# Nanobody substitutions against a hemerythrin-like protein

The target is a hemerythrin-like domain-containing protein, possibly represented here by a single domain. Its site is a helical surface mixing acidic and hydrophobic side chains.

Target sequence: MTQIEWDDSLSVGIKLIDEQHKMLIQRIKDLSDAVEQARGLEKILQTLDFMIDYTEFHFSTEEKHMKKLGYPAFDVHKKQHDEFNSTLDCLVEDFEEEGATDALSISINTFLINWLVKHIKSMDKKFGEFLQKKEFEI

Starting nanobody: QLQLVESGGGLVQAGGSMRLSCAASGTYVGYYLGWHRQAPGKQRELVAKISNFVIEYDDSVKGRFTISRDNTKNTVYLQMNSLKVEDTAVYYCAAYHIFRKTWEYWGQGTQVTVSS

Co-folded model of the target and the binder:
Amino acid sequence: MTQIEWDDSLSVGIKLIDEQHKMLIQRIKDLSDAVEQARGLEKILQTLDFMIDYTEFHFSTEEKHMKKLGYPAFDVHKKQHDEFNSTLDCLVEDFEEEGATDALSISINTFLINWLVKHIKSMDKKFGEFLQKKEFEI
Amino acid sequence: QLQLVESGGGLVQAGGSMRLSCAASGTYVGYYLGWHRQAPGKQRELVAKISNFVIEYDDSVKGRFTISRDNTKNTVYLQMNSLKVEDTAVYYCAAYHIFRKTWEYWGQGTQVTVSS
């Protein structure tokens, strides 16, 4: 199963955001570990629930600061968050209906990793640059 | 398929304390838990909401009410201190769907009556 590790190329230059991204990476690793170790459906669902909760907390943190500070690309950034949430909701429903099949578990892991890396490098870095250029601290 | 059962309500004097419990069973993935209340003749209102990372209170109860969670028992508590007559209401445990942003599951409610 594909694995993700934090490295400095993922930094957006903002301590709060970088720490939350590290926590998201750990939530994805926890899900991958629960699946690979065959810990059972209940443990996989608990891990997925914790990851979903943290993801929403993280998105809300970013969106709150973007709105407060008048970030020009807020609508485009939030749309990407909303699309992720919609996709993840569908995958959770698939888990509840089908259980933790190997194919579904691999698909979710790959989706989460690819989305997160792309989102950080394309969208969150731009927000980080905005905060630094304006000397905002969050 | 999420079921919520409240307990702990009753009669209490103003200035007193009471603790409500909500036991959750069934599938809970992607939900926050919280407490609402409905006073006679009024609309149901949010009292408190909790997730693994966020706690939120209505302004009228801040500093007096505390929501907490025991994940090992899948139970949420509402500790109510310095109770006032206007806290008299039916209190409902409820589950909020994170993605749909709606309260989808409700307990049967437990009466809290604060006497002066």

All structures and binding outcomes are computational predictions, not measurements. Numbering is sequential along each chain, and substitutions always refer to the binder.

Initially, CDR1 lies against target D49, CDR2 against target D53 and nearby aromatics, and CDR3 against target I52, E56, L88 and D89. Each candidate derives from the best design so far, and only improvements are carried forward.

## 1. F99N+R100H

Binder F99 rests against target I52, N85, L88 and D89, while binder R100 grazes target D89 and E93. In silico, affinity declines relative to the starting design. N99 hydrogen-bonds to target D89 but loses the hydrophobic contacts, and H100 only brushes D89. Removing arginine's charge beside acidic residues may contribute.

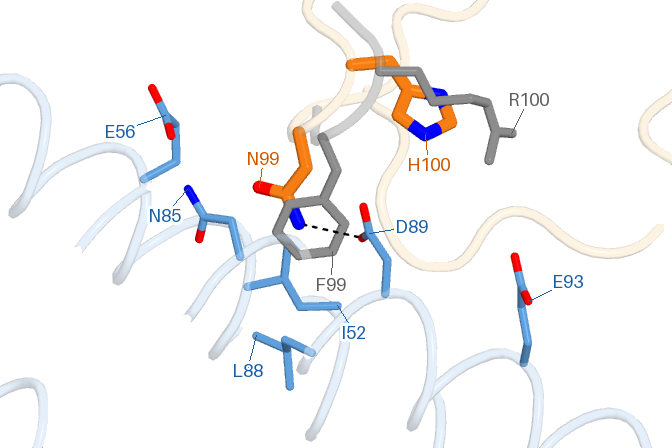
F99N+R100H near target I52, L88, D89 and E93, with old side chains gray, new ones orange and target residues blue. Throughout, dashed lines are the polar contacts of just the one model drawn; the description keeps to bonds found in a majority of the models.

## 2. G30E+Y31L

The backbone of binder G30 hydrogen-bonds to target D49, which binder Y31 scarcely contacts. Next to the starting design, this candidate is predicted to bind far worse. No reliable pose emerges, possibly because glutamate brings bulk and negative charge against an aspartate.

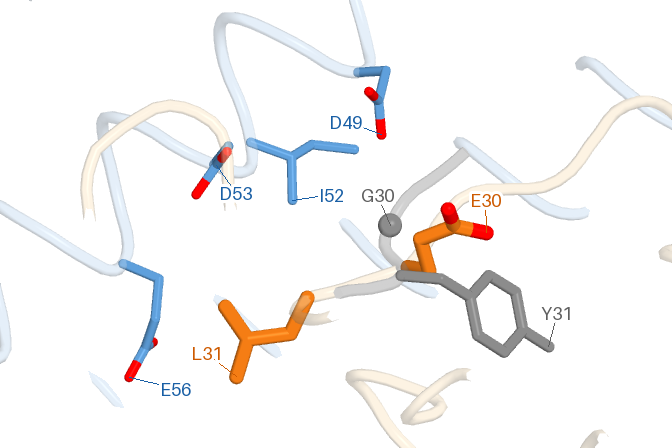
G30E+Y31L overlaid on the earlier pose, near target D49, I52 and D53.

## 3. Y28E+F53W+F99Y

Binder Y28 contacts target D49, binder F53 meets target F50, D53, Y54 and F57, and binder F99 covers target I52 and L88. With these substitutions, modelling suggests far weaker binding. The new contacts are unresolved; charge repulsion or crowding by the larger rings could be responsible.

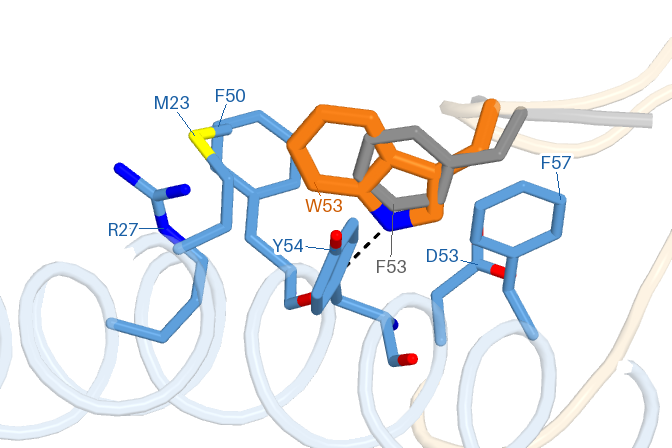
F53W beside target F50, D53, Y54 and F57.

## 4. T27K+G30K+F99E

Binder T27, G30 and F99 contact target E96, D49 and the I52/L88 patch, respectively. Binding drops sharply, according to the model. The complex is poorly defined. Lysine may be too large at position 30 despite its complementary charge, and glutamate would sit near target D89.

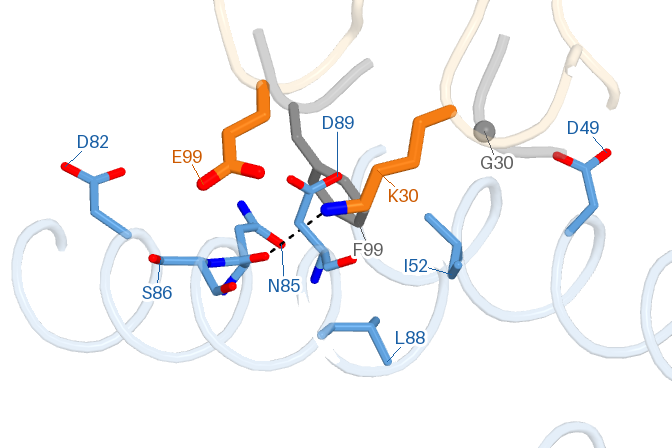
F99E and G30K with target D49, I52, L88 and D89.

## 5. N52F+F53A+F99Y

Binder N52 touches target F50 and hydrogen-bonds to target D53. Binder F53 and F99 cover the target's aromatic cluster and I52/L88 patch, respectively. Computed affinity falls far below that of the starting design. No dependable placement results, plausibly because polar contacts and aromatic packing are disturbed together.

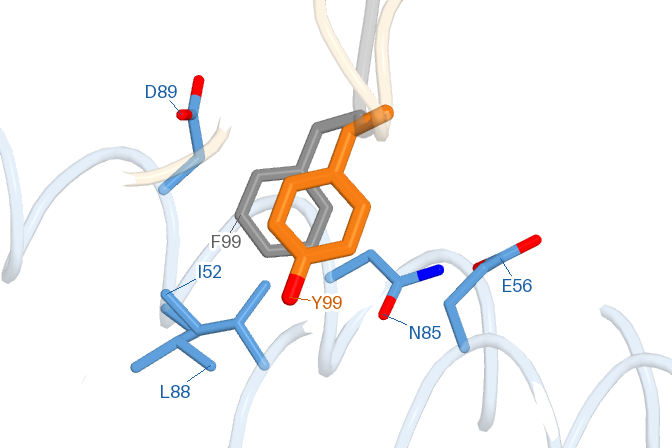
F99Y near target I52, N85, L88 and D89.

## 6. V29L+N52Y

Binder V29 lies against target L45, D49 and V92, while binder N52 hydrogen-bonds to target D53. This candidate is predicted to bind about as well as the starting design, which remains the best design so far.

L29 contacts target L48, D49, I52, V92 and E96, with a backbone hydrogen bond to E96. Y52 stays against target F50 and D53 but loses the hydrogen bonds. Gains at one position may offset losses at the other.

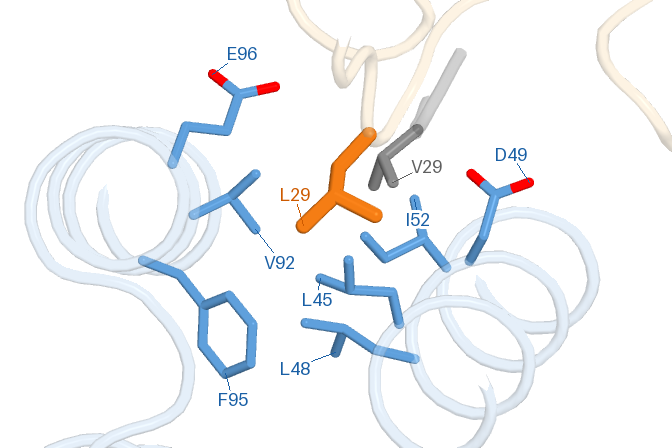
V29L among target L45, L48, D49, V92 and E96.

## 7. V29W+Y32H+S51Y

Binder V29 contacts target L45, D49 and V92. Binder Y32 skims target D53 and E56, and binder S51 hydrogen-bonds to D53. With the substitutions in place, much weaker binding is expected. The pose is uncertain, and large rings may not fit where valine and serine sit.

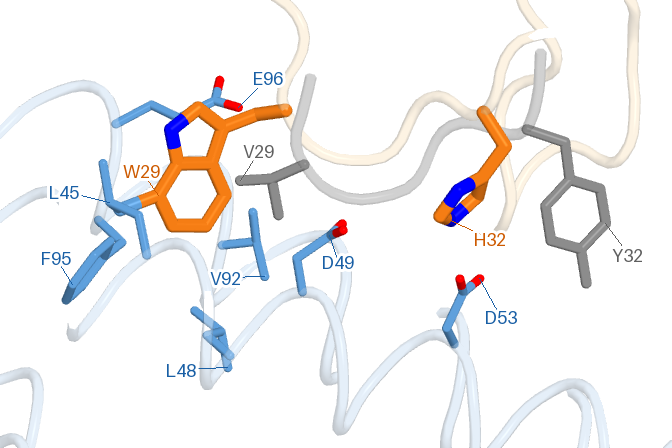
V29W and Y32H near target L45, D49, D53 and V92.

## 8. V29L+G30D+S51H

Binder V29 and G30 both engage target D49, while binder S51 bonds to target D53. Modelled binding drops steeply. No credible pose is obtained. Because V29L is tolerated in candidate 6, the acid at position 30 or the ring at 51 is the likelier cause.

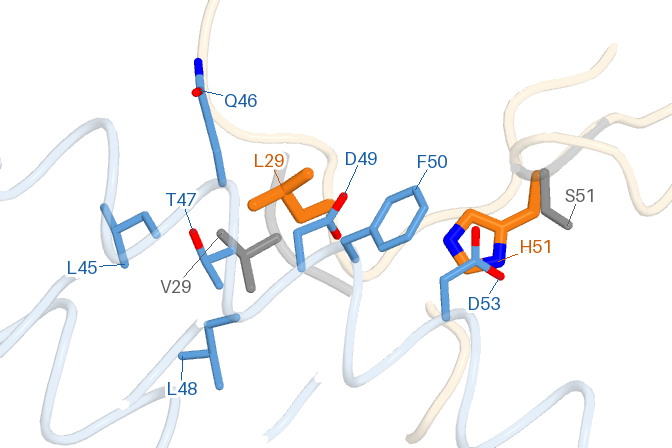
V29L and S51H superimposed on the earlier pose, with target L45, D49 and D53.

## 9. Y32T+F99G

Binder Y32 lightly contacts target D53 and E56, and binder F99 covers target I52, N85, L88 and D89. In silico, affinity improves over the starting design, and both substitutions are carried forward.

T32 has no persistent target contact, and G99 only grazes target N85 and D89. Binder R100, however, gains a salt bridge to target E93. Smaller side chains may let the loops settle differently, but the local contacts do not explain the improvement.

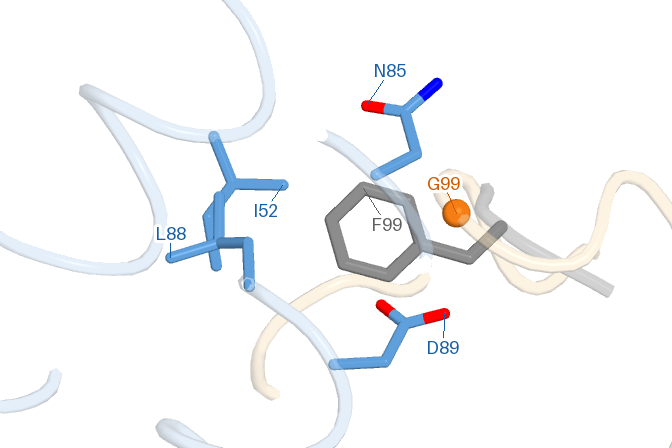
F99G beside target I52, N85, L88 and D89.

## 10. G30L+K101E

Binder G30 keeps its backbone bond to target D49. Binder K101, initially paired with target E56, now lies near the like-charged target K78. Next to candidate 9, this variant is predicted to bind far worse. Its placement is unresolved. Leucine may crowd position 30, and glutamate could exchange repulsion from K78 for repulsion from nearby acids.

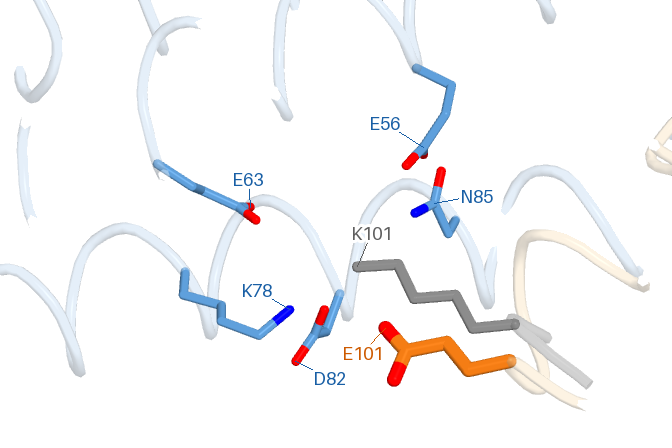
K101E with target E56, E63, K78 and D82.

## 11. G30D+S51Y+N52K

Binder G30 hydrogen-bonds to target D49, and binder S51 and N52 to target D53. With these replaced, the model suggests much poorer binding. It yields no trustworthy pose, perhaps because larger side chains disrupt the close approach to both aspartates.

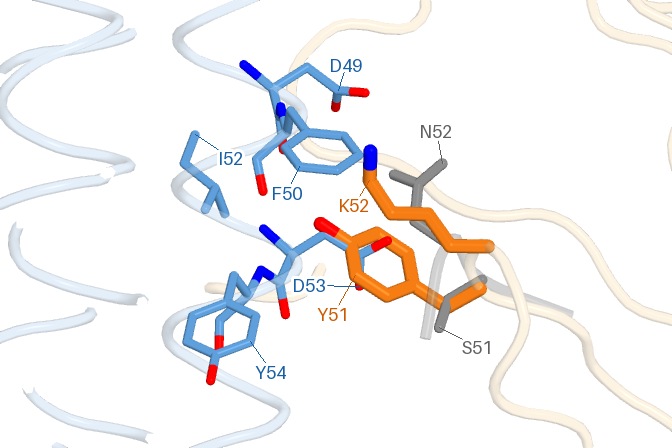
N52K and S51Y overlaid on the earlier pose, near target D49, F50 and D53.

## 12. V29R+F53H+H97N

Binder V29 contacts target L45, D49 and V92, binder F53 meets the target's aromatic cluster, and binder H97 rests on target D89. Predicted binding falls sharply. The new contacts cannot be assigned, but more polar residues at 29 and 53 probably suit their largely hydrophobic surroundings poorly.

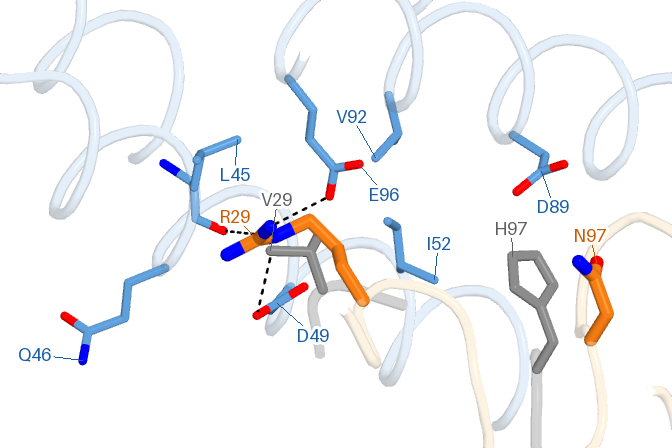
V29R and H97N near target L45, D49, D89 and V92.

## 13. S51V+F53Y+K101P

Binder S51 bonds to target D53, binder F53 contacts the aromatic cluster, and binder K101 lies near target K78. Computed affinity declines greatly relative to the best design so far. The pose is unreliable. Loss of serine's hydroxyl, an added hydroxyl on the ring, or proline's constraint on CDR3 could each contribute.

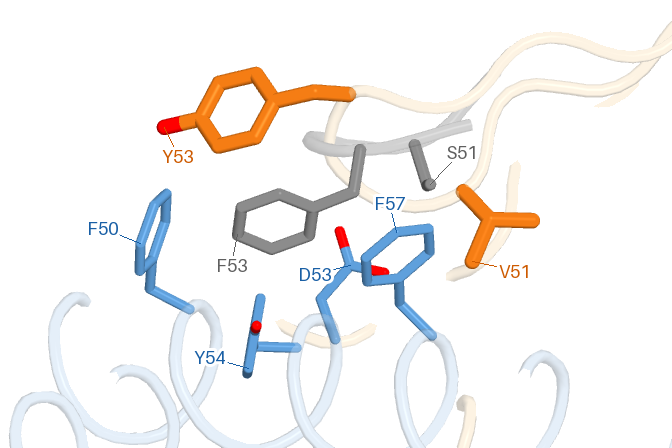
F53Y and S51V placed on the earlier pose, with target F50, D53, Y54 and F57.

## 14. H97Y+I98R

Binder H97 contacts target D89, and binder I98 lies against target I52, D53 and E56. Compared with candidate 9, this variant is expected to bind far worse. No well-defined complex results. Both replacements are larger, so crowding may outweigh arginine's attraction to the acids.

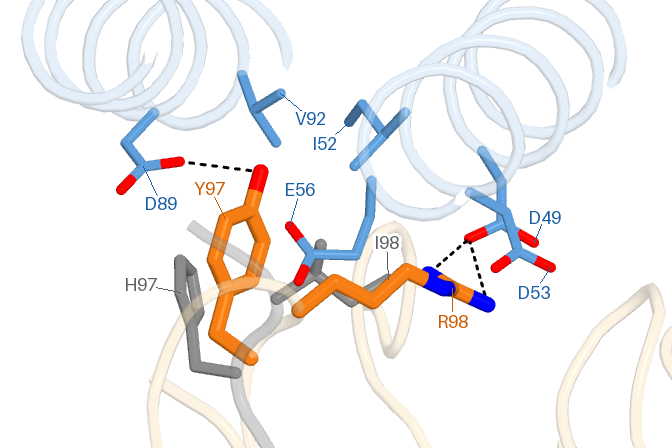
H97Y+I98R near target I52, D53, E56 and D89.

## 15. Y28L+G99L+E104Q

Binder Y28 now only brushes target D49, binder G99 grazes target N85 and D89, and binder E104 has no lasting contact. With these substitutions, modelling suggests better binding, and all three are carried forward.

L99 packs against target I52, N85, L88 and D89, while L28 and Q104 remain peripheral. Binder N52 gains a hydrogen bond to target D49, and binder R100 settles against target D89. Binder F53 loses contact with target F57, and binder K73 loses a salt bridge to target D49. Refilling the hydrophobic patch is a plausible benefit, although G99L is not tested alone.

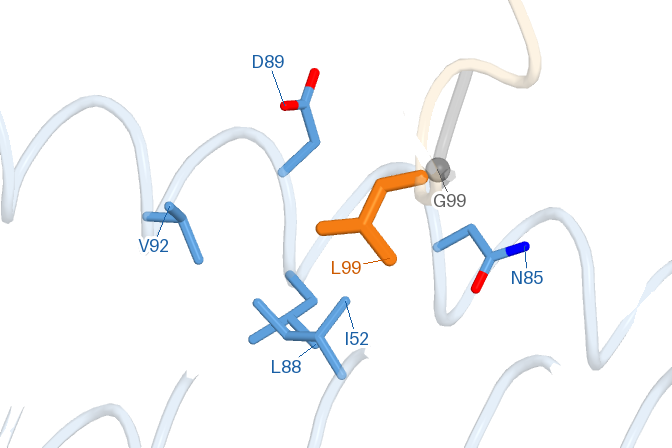
G99L beside target I52, N85, L88 and D89.

## 16. G30A+T32Q+Q104E

Binder G30 bonds through its backbone to target D49, whereas binder T32 and Q104 have no stable target contacts. Predicted binding rises over candidate 15, and these substitutions are kept, restoring the original E104.

A30 retains the backbone bond and adds contact with target I52, while Q32 hydrogen-bonds to target D53. Binder F53 regains target F57, although the hydrogen bonds from binder S51 to target D53 and binder N52 to target D49 disappear. A methyl group may fit where longer side chains cannot, and glutamine's reach may also help.

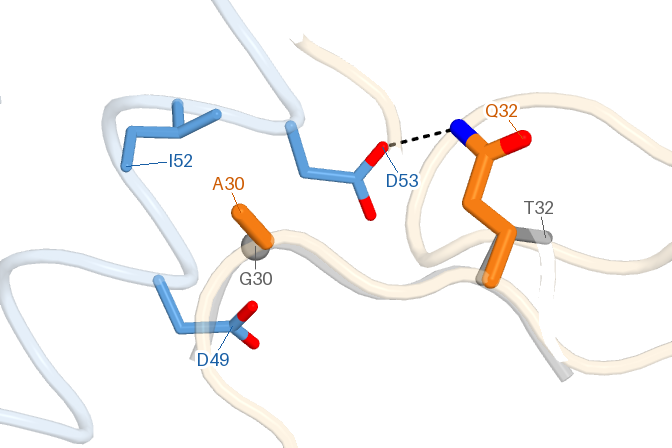
G30A and T32Q with target D49, I52 and D53.

## 17. L28V+S51K+R100P

Binder L28 and S51 make marginal contact with target D49 and D53, respectively, while binder R100 forms salt bridges with target D89 and E93. In silico, affinity falls far below that of candidate 16. The binder cannot be placed with confidence. Proline cannot form those salt bridges and may distort CDR3, while lysine may crowd position 51.

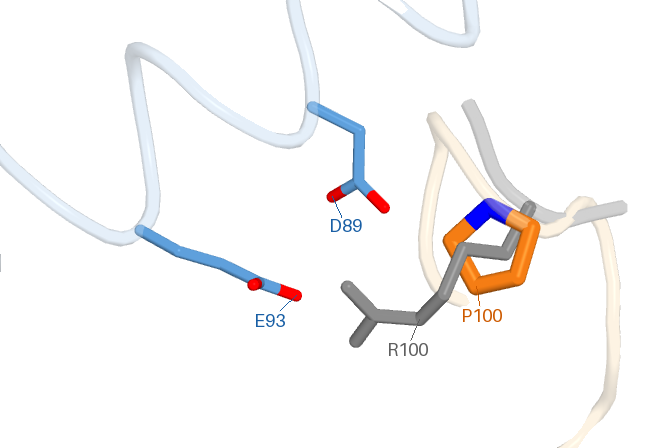
R100P superimposed on the earlier pose, beside target D89 and E93.

## Final design and target preferences

Candidate 16 is best overall, with predicted binding far better than the start. Its net substitutions are Y28L+G30A+Y32Q+F99L.

Final sequence: QLQLVESGGGLVQAGGSMRLSCAASGTLVAYQLGWHRQAPGKQRELVAKISNFVIEYDDSVKGRFTISRDNTKNTVYLQMNSLKVEDTAVYYCAAYHILRKTWEYWGQGTQVTVSS

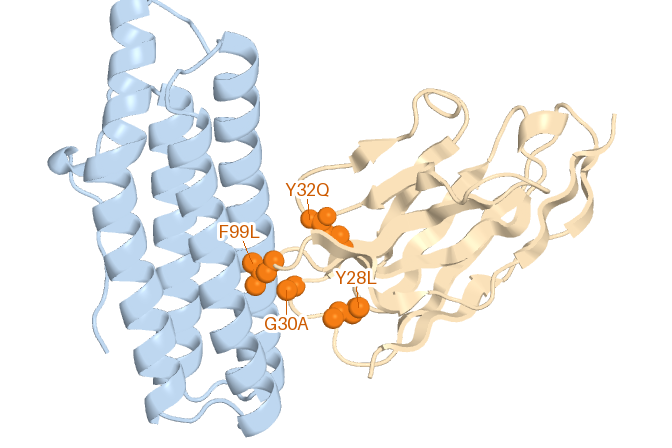
The final complex, with the target pale blue, the binder pale orange and side chains differing from the start as orange spheres.

The predictions favor moderately sized hydrophobic side chains on the helices: binder V29 against target L45 and L48, binder I98 and L99 around target I52, and binder F53 and V54 at the aromatic cluster. Position 30 favors a small residue such as alanine, with its backbone bonded to target D49. The other acids are best met by neutral hydrogen-bond donors, binder Q32 and N52 at target D53, and by positive charges, binder R100 at target D89 and E93 and binder K101 at target E56.

The predictions disfavor candidates with large or charged residues at binder position 30, bulkier residues at 51, replacements for F53 or R100, or acids facing the acidic surface. Because every candidate combines substitutions, these individual preferences remain inferences.